# Substitutions in a minibinder against ribonuclease H

The binder covered a mostly helical surface of ribonuclease H from Vibrionaceae, where nonpolar side chains lie among charged ones. All structures and binding effects described here were computed and would need testing in the laboratory.

Target sequence: MKKISIYSRGSCDASTRIGFYASQLEYNGRLKNIQGNLSDTTANRCVIVGCIEAVSLLKEACDVEIFTSTKIGVEKYALDKGVNKDLIGELIKLLITKGCKYQFTTLEGQGDWINKKICNNG

Starting sequence of the 93-residue helical binder: HHRRRRRRRRRRQELLEILKELRRYLREQENPSDFIINFLIIINELIEIIRSGGSEEMYEAILKQFRRYYEEFLRNRDRHRRRRRRRRRRRSQ

Structure prediction before any mutation:
Amino acid sequence: MKKISIYSRGSCDASTRIGFYASQLEYNGRLKNIQGNLSDTTANRCVIVGCIEAVSLLKEACDVEIFTSTKIGVEKYALDKGVNKDLIGELIKLLITKGCKYQFTTLEGQGDWINKKICNNG
Amino acid sequence: HHRRRRRRRRRRQELLEILKELRRYLREQENPSDFIINFLIIINELIEIIRSGGSEEMYEAILKQFRRYYEEFLRNRDRHRRRRRRRRRRRSQ
């Protein structure tokens, strides 16, 4: 089973509510970057959508570790709680249907590091 | 045909009761590990699909994940038991 690292970041302009996500899939030093925009959203929702889009690109069952700079609500989802449980549920169901092993890792306070990693294509 | 469907429903109802007991036990853990959190998520998904009657493909995918977590859960319990036995044997004096 391939070990895949996914790094995801997001931002949202509070006045326009237009958000942006950028995510990177990494496998054995090979990188693939994806990005997109969302309307009427939040920064955390953009992070989760970036995860969904990255997982959607997987063509087989993988061992996936997902890195974010803030907690996105996975622990709350385990207790059927959280404002973003709709998107977390979608992400979890996608991982399950693809047969993946998965782990969520919060790199607390390291948003700049994640941003640089995604922007620097190695 | 009817007999197979009735047996399948009965088995899923029995599983549902086991899942509810396991969920209650795991929710009582203070400061749950990432493994316990993910196991709870899989249990919740399995409970939900049994109740909703979702597709057989989705049910089998969730059940496969549940089996993986449950086997690892049992392995971790066996490691703890073996480690405690080794410490008792290793007492010097």
């Amino acid at each position: 089973m391939k070990k895949i690292s996914i790094y995801s970041r997001g931002s949202c302009d509070a006045s326009t509510r237009i958000g942006f996500y950028a995510s990177q899939l990494e496998y054995n030093g090979r990188l693939k970057n994806i990005q997109g925009n969302l309307s009427d959203t939040t920064a955390n929702r953009c992070v989760i959508v970036g995860c969904i889009e990255a997982v959607s690109l997987l063509k087989e069952a993988c061992d996936v570790e997902i890195f974010t700079s803030t907690k996105i609500g996975v622990e709350k989802y385990a207790l059927d709680k959280g404002v973003n449980k709709d998107l977390i549920g979608e992400l979890i169901k996608l991982l399950i249907t693809k047969g993946c092993k998965y782990q969520f890792t919060t790199l607390e306070g390291q948003g700049d590091w994640i941003n640089k990693k995604i922007c620097n294509n190695g | 045909h009817h007999r197979r469907r009735r047996r399948r429903r009965r088995r899923r109802q029995e599983l549902l009761e086991i899942l509810k007991e396991l969920r209650r036990y795991l929710r009582e853990q203070e400061n749950p590990s990432d493994f316990i959190i993910n196991f709870l998520i899989i249990i919740n998904e399995l409970i939900e699909i049994i109740r909703s009657g979702g597709s057989e493909e989705m049910y089998e995918a969730i059940l496969k994940q549940f089996r993986r977590y449950y086997e690892e859960f049992l392995r971790n319990r066996d490691r703890h038991r073996r480690r405690r036995r080794r410490r008792r044997r290793r007492r010097s004096q």

Each design was compared with its parent sequence, the best one up to that point. Target residues are labelled as such, and all others belong to the binder.

## 1. N44W and A61W

N44W and A61W, when placed in the starting sequence, shifted predicted binding very unfavorably. In helix 2, N44 had hydrogen-bonded to the backbone of target A78, while A61 in helix 3 had grazed target I96. The variant could not be placed reliably on the target. Either bulky tryptophan may have crowded the interface, and neither was kept.

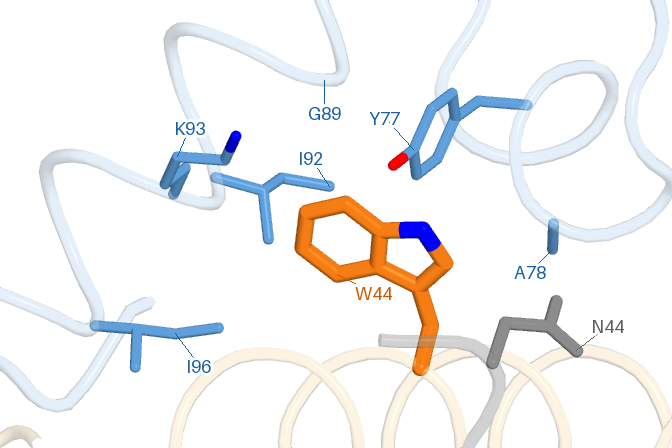
N44W near target Y77, A78 and I92, with the old side chain in gray, the new one in orange and target residues in blue. The close-ups each come from a single predicted structure, whose polar contacts are dashed; the discussion ignores those that don't recur across predictions.

## 2. I37L, I41M, A61D and Q65K

I37L, I41M, A61D and Q65K together signalled a loss of predicted affinity. In helix 2, L37 traded target V74 for target L79, and M41 traded target I92 for target V74. In helix 3, the charged D61 and K65 made no lasting contact, and the hydrogen bond from Q65 to the backbone of target C100 disappeared.

The binder shifted, gaining contacts around target A78 to D80 but losing the hydrogen bonds of N44 and E45. No single cause could be separated, and the parent sequence stayed.

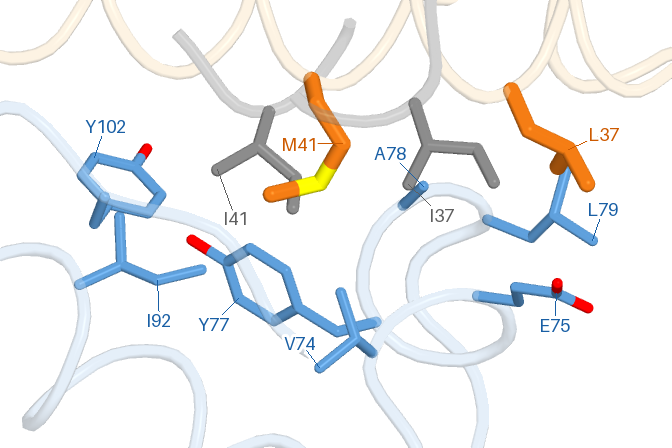
I41M and I37L with target V74, E75, Y77, A78, L79 and I92.

## 3. E45V

Under E45V, predicted affinity went up sharply. E45 in helix 2 had formed a hydrogen bond with target Y77 and a salt bridge with target K93. Valine instead nestled against target Y77, I92 and K93, with a backbone hydrogen bond to the tyrosine. This patch apparently suited a compact nonpolar group better than a carboxylate, which is costly to shield from water.

As the binder shifted, R23 gained a salt bridge to target D80, R27 a hydrogen bond to the backbone of target L79, and L40 contact with target A78. I37 left target E75, and Q65 lost its bond to target C100. This design became the parent sequence.

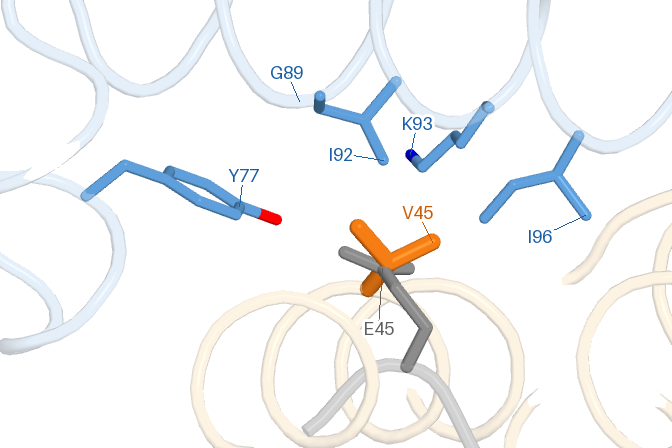
E45V among target Y77, G89, I92, K93 and I96.

## 4. N44W

N44W, when placed alone in the new parent sequence, moved modelled binding far in the unfavorable direction. N44 had rested against target Y77 and hydrogen-bonded to the backbone of target Y77 and A78. With tryptophan, no dependable binding arrangement emerged. The large ring probably could neither fit the space nor reproduce the small amide's bonds, consistent with design 1. N44 was retained.

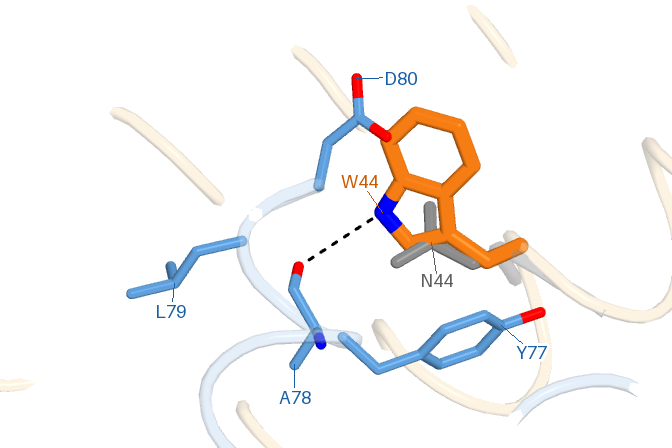
N44W beside target Y77, A78, L79 and D80.

## 5. R5S and R85G

R5S and R85G registered as about neutral for predicted affinity. Position 5 in helix 1 and position 85 in helix 3 had no persistent target contact before or after, which likely explained the tolerance. Neither substitution was carried forward from this design.

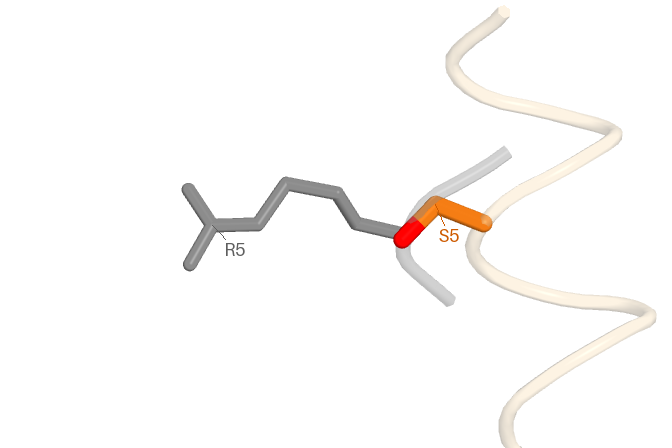
R5S, with no target residue near enough to be drawn.

## 6. R23L and A61G

With R23L and A61G, computed affinity went down steeply. Leucine could not keep the salt bridge from helix 1 to target D80, and glycine gave up alanine's light contact with target I96 and T97. Hydrogen bonds from R27, N44 and V45 were also lost, although I37 and V45 gained some packing. The missing charge pair, glycine's tendency to loosen helices, or both may have been responsible. The parent sequence was unchanged.

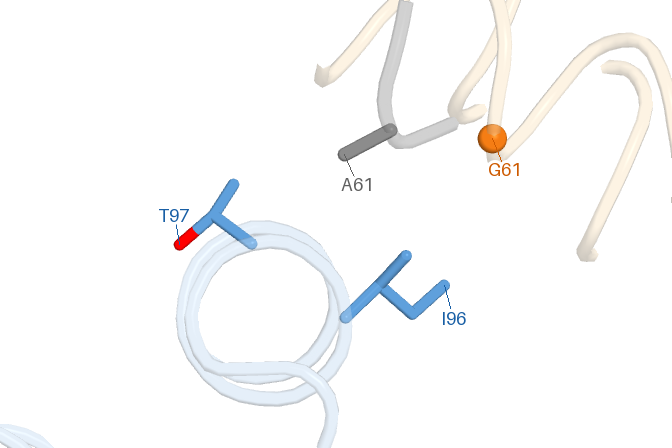
A61G opposite target I96 and T97.

## 7. E48I and Q65D

E48I and Q65D, introduced into the parent sequence, greatly weakened predicted binding. E48 in helix 2 had packed against and hydrogen-bonded to target Y77 while forming a salt bridge with target K93. The variant sat differently on the target, with I48 against target K93 and I96, and D65 lacked the contact Q65 had made with target I96. The original residues may have helped orient the binder, and both were retained.

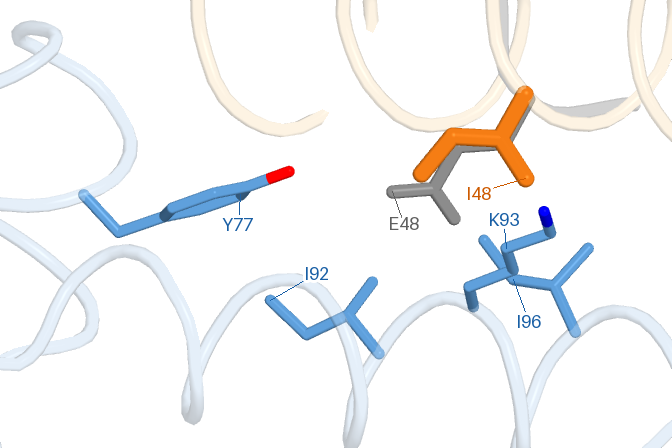
E48I with target Y77, I92, K93 and I96, the old binder superimposed on the new pose.

## 8. D34N

D34N was scored as having little effect on predicted affinity. In the starting complex, this helix 2 aspartate had lain near the like charge of target E75, but in the parent sequence it had no stable target contact, and neither did asparagine. There was probably little repulsion left to relieve, and D34 stayed.

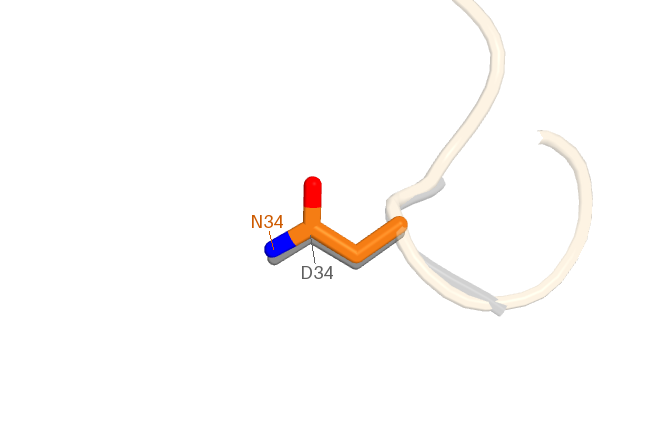
D34N, with no target residue within drawing range.

## 9. I49R and Q65N

Under I49R and Q65N, modelled affinity went down. I49 in helix 2 had leaned on target K93, whereas arginine found no lasting partner, perhaps because a positive charge was unwelcome beside lysine. The shorter N65 still reached target I96, but V45 lost its backbone hydrogen bond to target Y77. The two effects were not separated, and the pair was dropped.

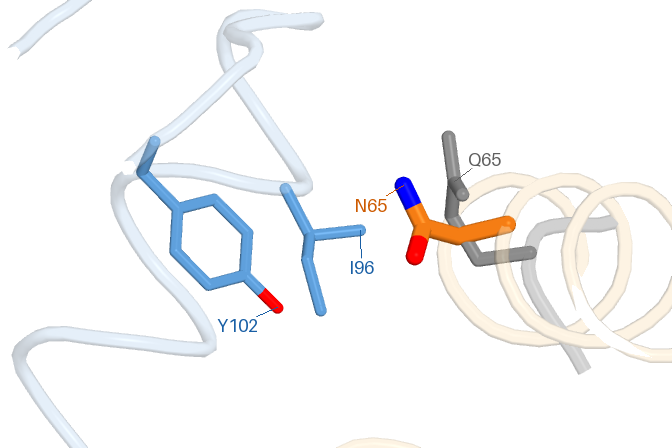
Q65N near target I96 and Y102.

## 10. R23Y, R27F, I41R and E48Q

R23Y, R27F, I41R and E48Q, when combined in the parent sequence, shifted expected binding very unfavorably. The substitutions removed the charges that had paired R23 with target D80 and E48 with target K93, along with the R27 side chain that had bonded to the backbone of target L79. They also put a charge where I41 had sat among target Y77, A78 and I92. No trustworthy complex was obtained, so any of these could have contributed. None was kept.

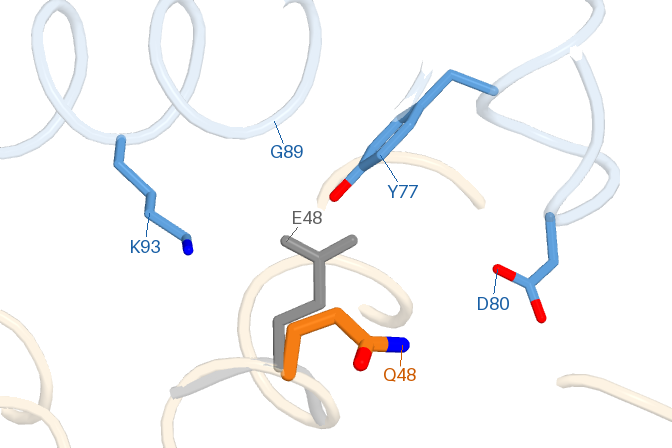
E48Q with target Y77, D80, G89 and K93, the variant superimposed on the parent's pose.

## 11. R5S and M58P

R5S and M58P signalled a gain in predicted affinity. S5 remained away from the target, and P58 in helix 3 touched target K93 as methionine had. Elsewhere, E48 lost its hydrogen bond and packing with target Y77, so the contacts did not explain the gain. R5S had been about neutral alongside R85G, but M58P was never tested alone. Both entered the parent sequence.

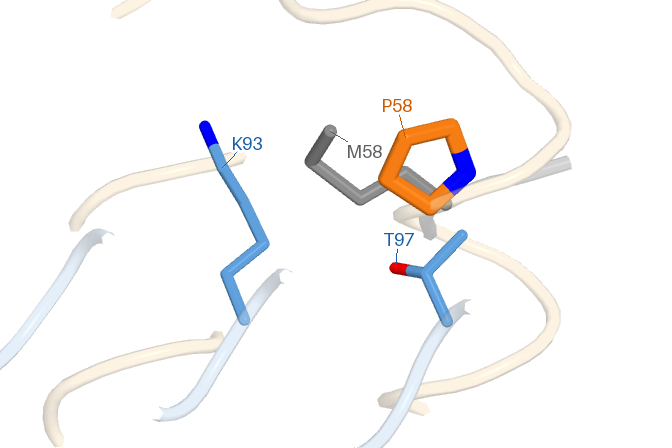
M58P beside target K93 and T97.

## 12. L40Y, N44I, E57Y and I62E

With L40Y, N44I, E57Y and I62E, computed affinity fell a long way, and the binder's placement became uncertain. L40 had contacted target A78, while E57 and I62 in helix 3 had contacted target T97 and I96, respectively. Plausible causes included the bulk of the tyrosines, a charge facing target I96, and removal of the N44 amide that had bonded to the target backbone. The parent sequence stood.

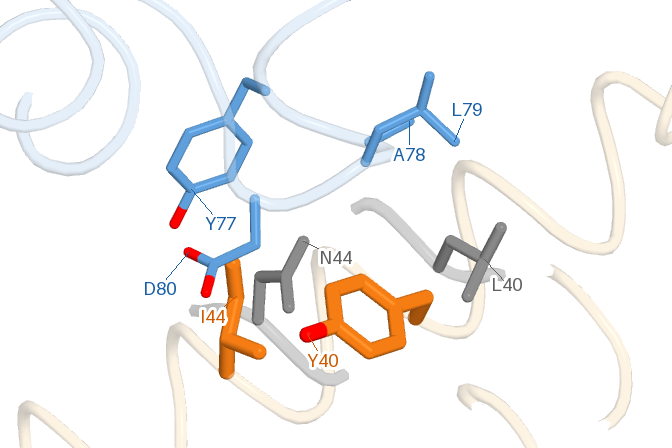
N44I and L40Y with target Y77, A78, L79 and D80, the variant overlaid on the parent's pose.

## 13. E72F

E72F, when placed in the parent sequence, left predicted binding about where it was. Neither side chain at this helix 3 position engaged the target, so the added nonpolar surface apparently had nothing to cover. It was not adopted.

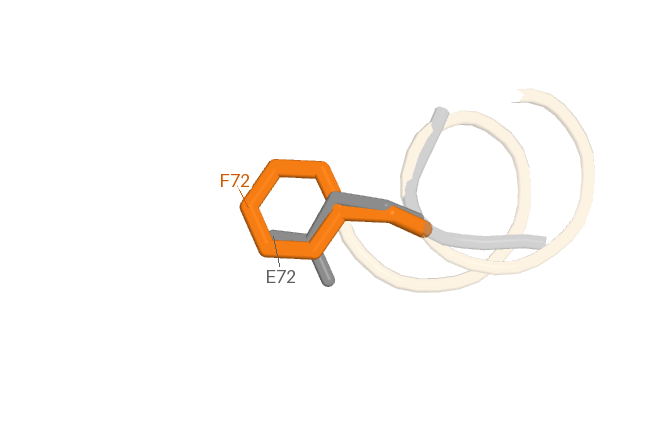
E72F, with no target residue close enough to appear.

## 14. R27W, I41L, I42V and R90P

R27W, I41L, I42V and R90P together registered a gain in modelled affinity. In helix 1, W27 hydrogen-bonded to the backbone of target A78 instead of target L79 and lay against target L79 and D80. L41 kept isoleucine's contacts with target Y77, A78 and I92 and added target V74.

The smaller V42 only brushed target I96 and Y102, where I42 had packed against the former. P90, in a loop, stayed clear of the target, and P58 lost contact with target K93. Broader packing at positions 27 and 41 may have outweighed these losses, but no substitution was isolated. All four were carried forward.

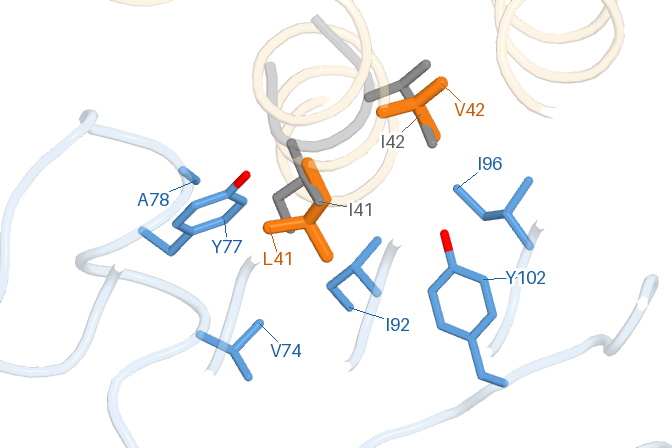
I41L and I42V with target V74, Y77, A78, I92, I96 and Y102.

## 15. L40I

Under L40I, predicted affinity dropped sharply. Both isomers contacted target A78 from helix 2, while W27 exchanged packing against target D80 for target A78. These modest changes did not account for so large an effect, although isoleucine's branching near the backbone may have disturbed the local fit. L40 was retained.

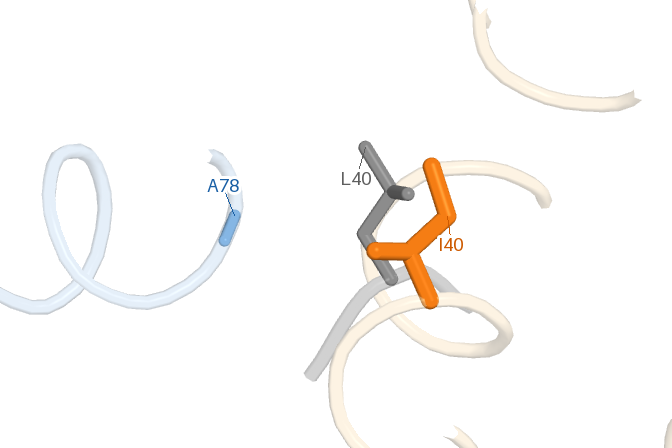
L40I next to target A78.

## 16. W27Y, L40I, L41I and Q65F

W27Y, L40I, L41I and Q65F, added to the parent sequence, shifted computed binding very unfavorably. Y27 kept the backbone bond to target A78 but lost target D80, I40 still touched target A78, and I41 no longer reached target V74. F65 contacted target Y102 as well as target I96. Because L40I alone had been very costly, the other three could not be judged individually. None was adopted.

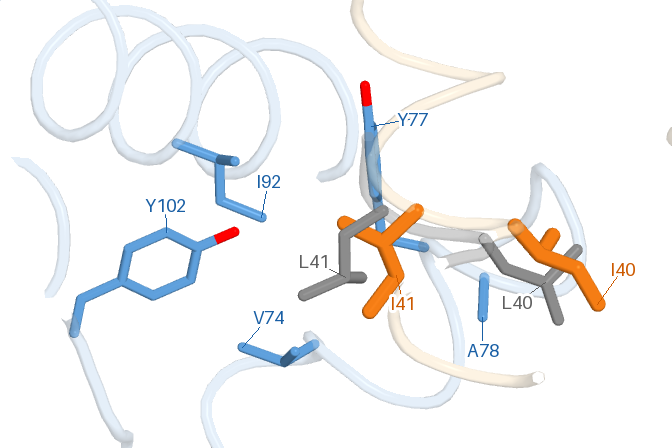
L41I and L40I with target V74, Y77, A78, I92 and Y102.

## Final sequence and target preferences

Design 14 was the best overall, with a confidently modelled interface and predicted binding far better than at the start. It carried R5S, R27W, I41L, I42V, E45V, M58P and R90P.

Final sequence: HHRRSRRRRRRRQELLEILKELRRYLWEQENPSDFIINFLLVINVLIEIIRSGGSEEPYEAILKQFRRYYEEFLRNRDRHRRRRRRRRRPRSQ

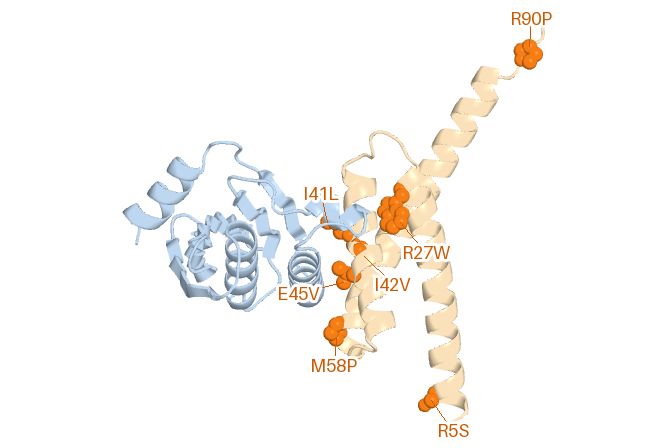
The final complex, with the target in pale blue, the binder in pale orange and side chains that differ from the start as orange spheres.

The predictions favored a closely fitted helix 2 over target V74, Y77, A78, I92 and K93. Single substitutions gave the firmest evidence, supporting compact, nonpolar valine over glutamate at binder position 45, leucine over isoleucine at 40, and a small hydrogen-bonding asparagine over tryptophan at 44.

Combined substitutions suggested, less directly, aliphatic residues at 41, 49 and 62, and an uncharged residue such as glutamine at 65 against target I96. In helix 1, they pointed to a positive charge at 23 opposite target D80 and a tryptophan at 27 that both packed and bonded to the target backbone.

The predictions disfavored designs that put large rings at 40 or 44, placed charges at 41, 49, 62 or 65, or removed the charge at 23 or 48. Designs that changed only positions away from the target made little predicted difference.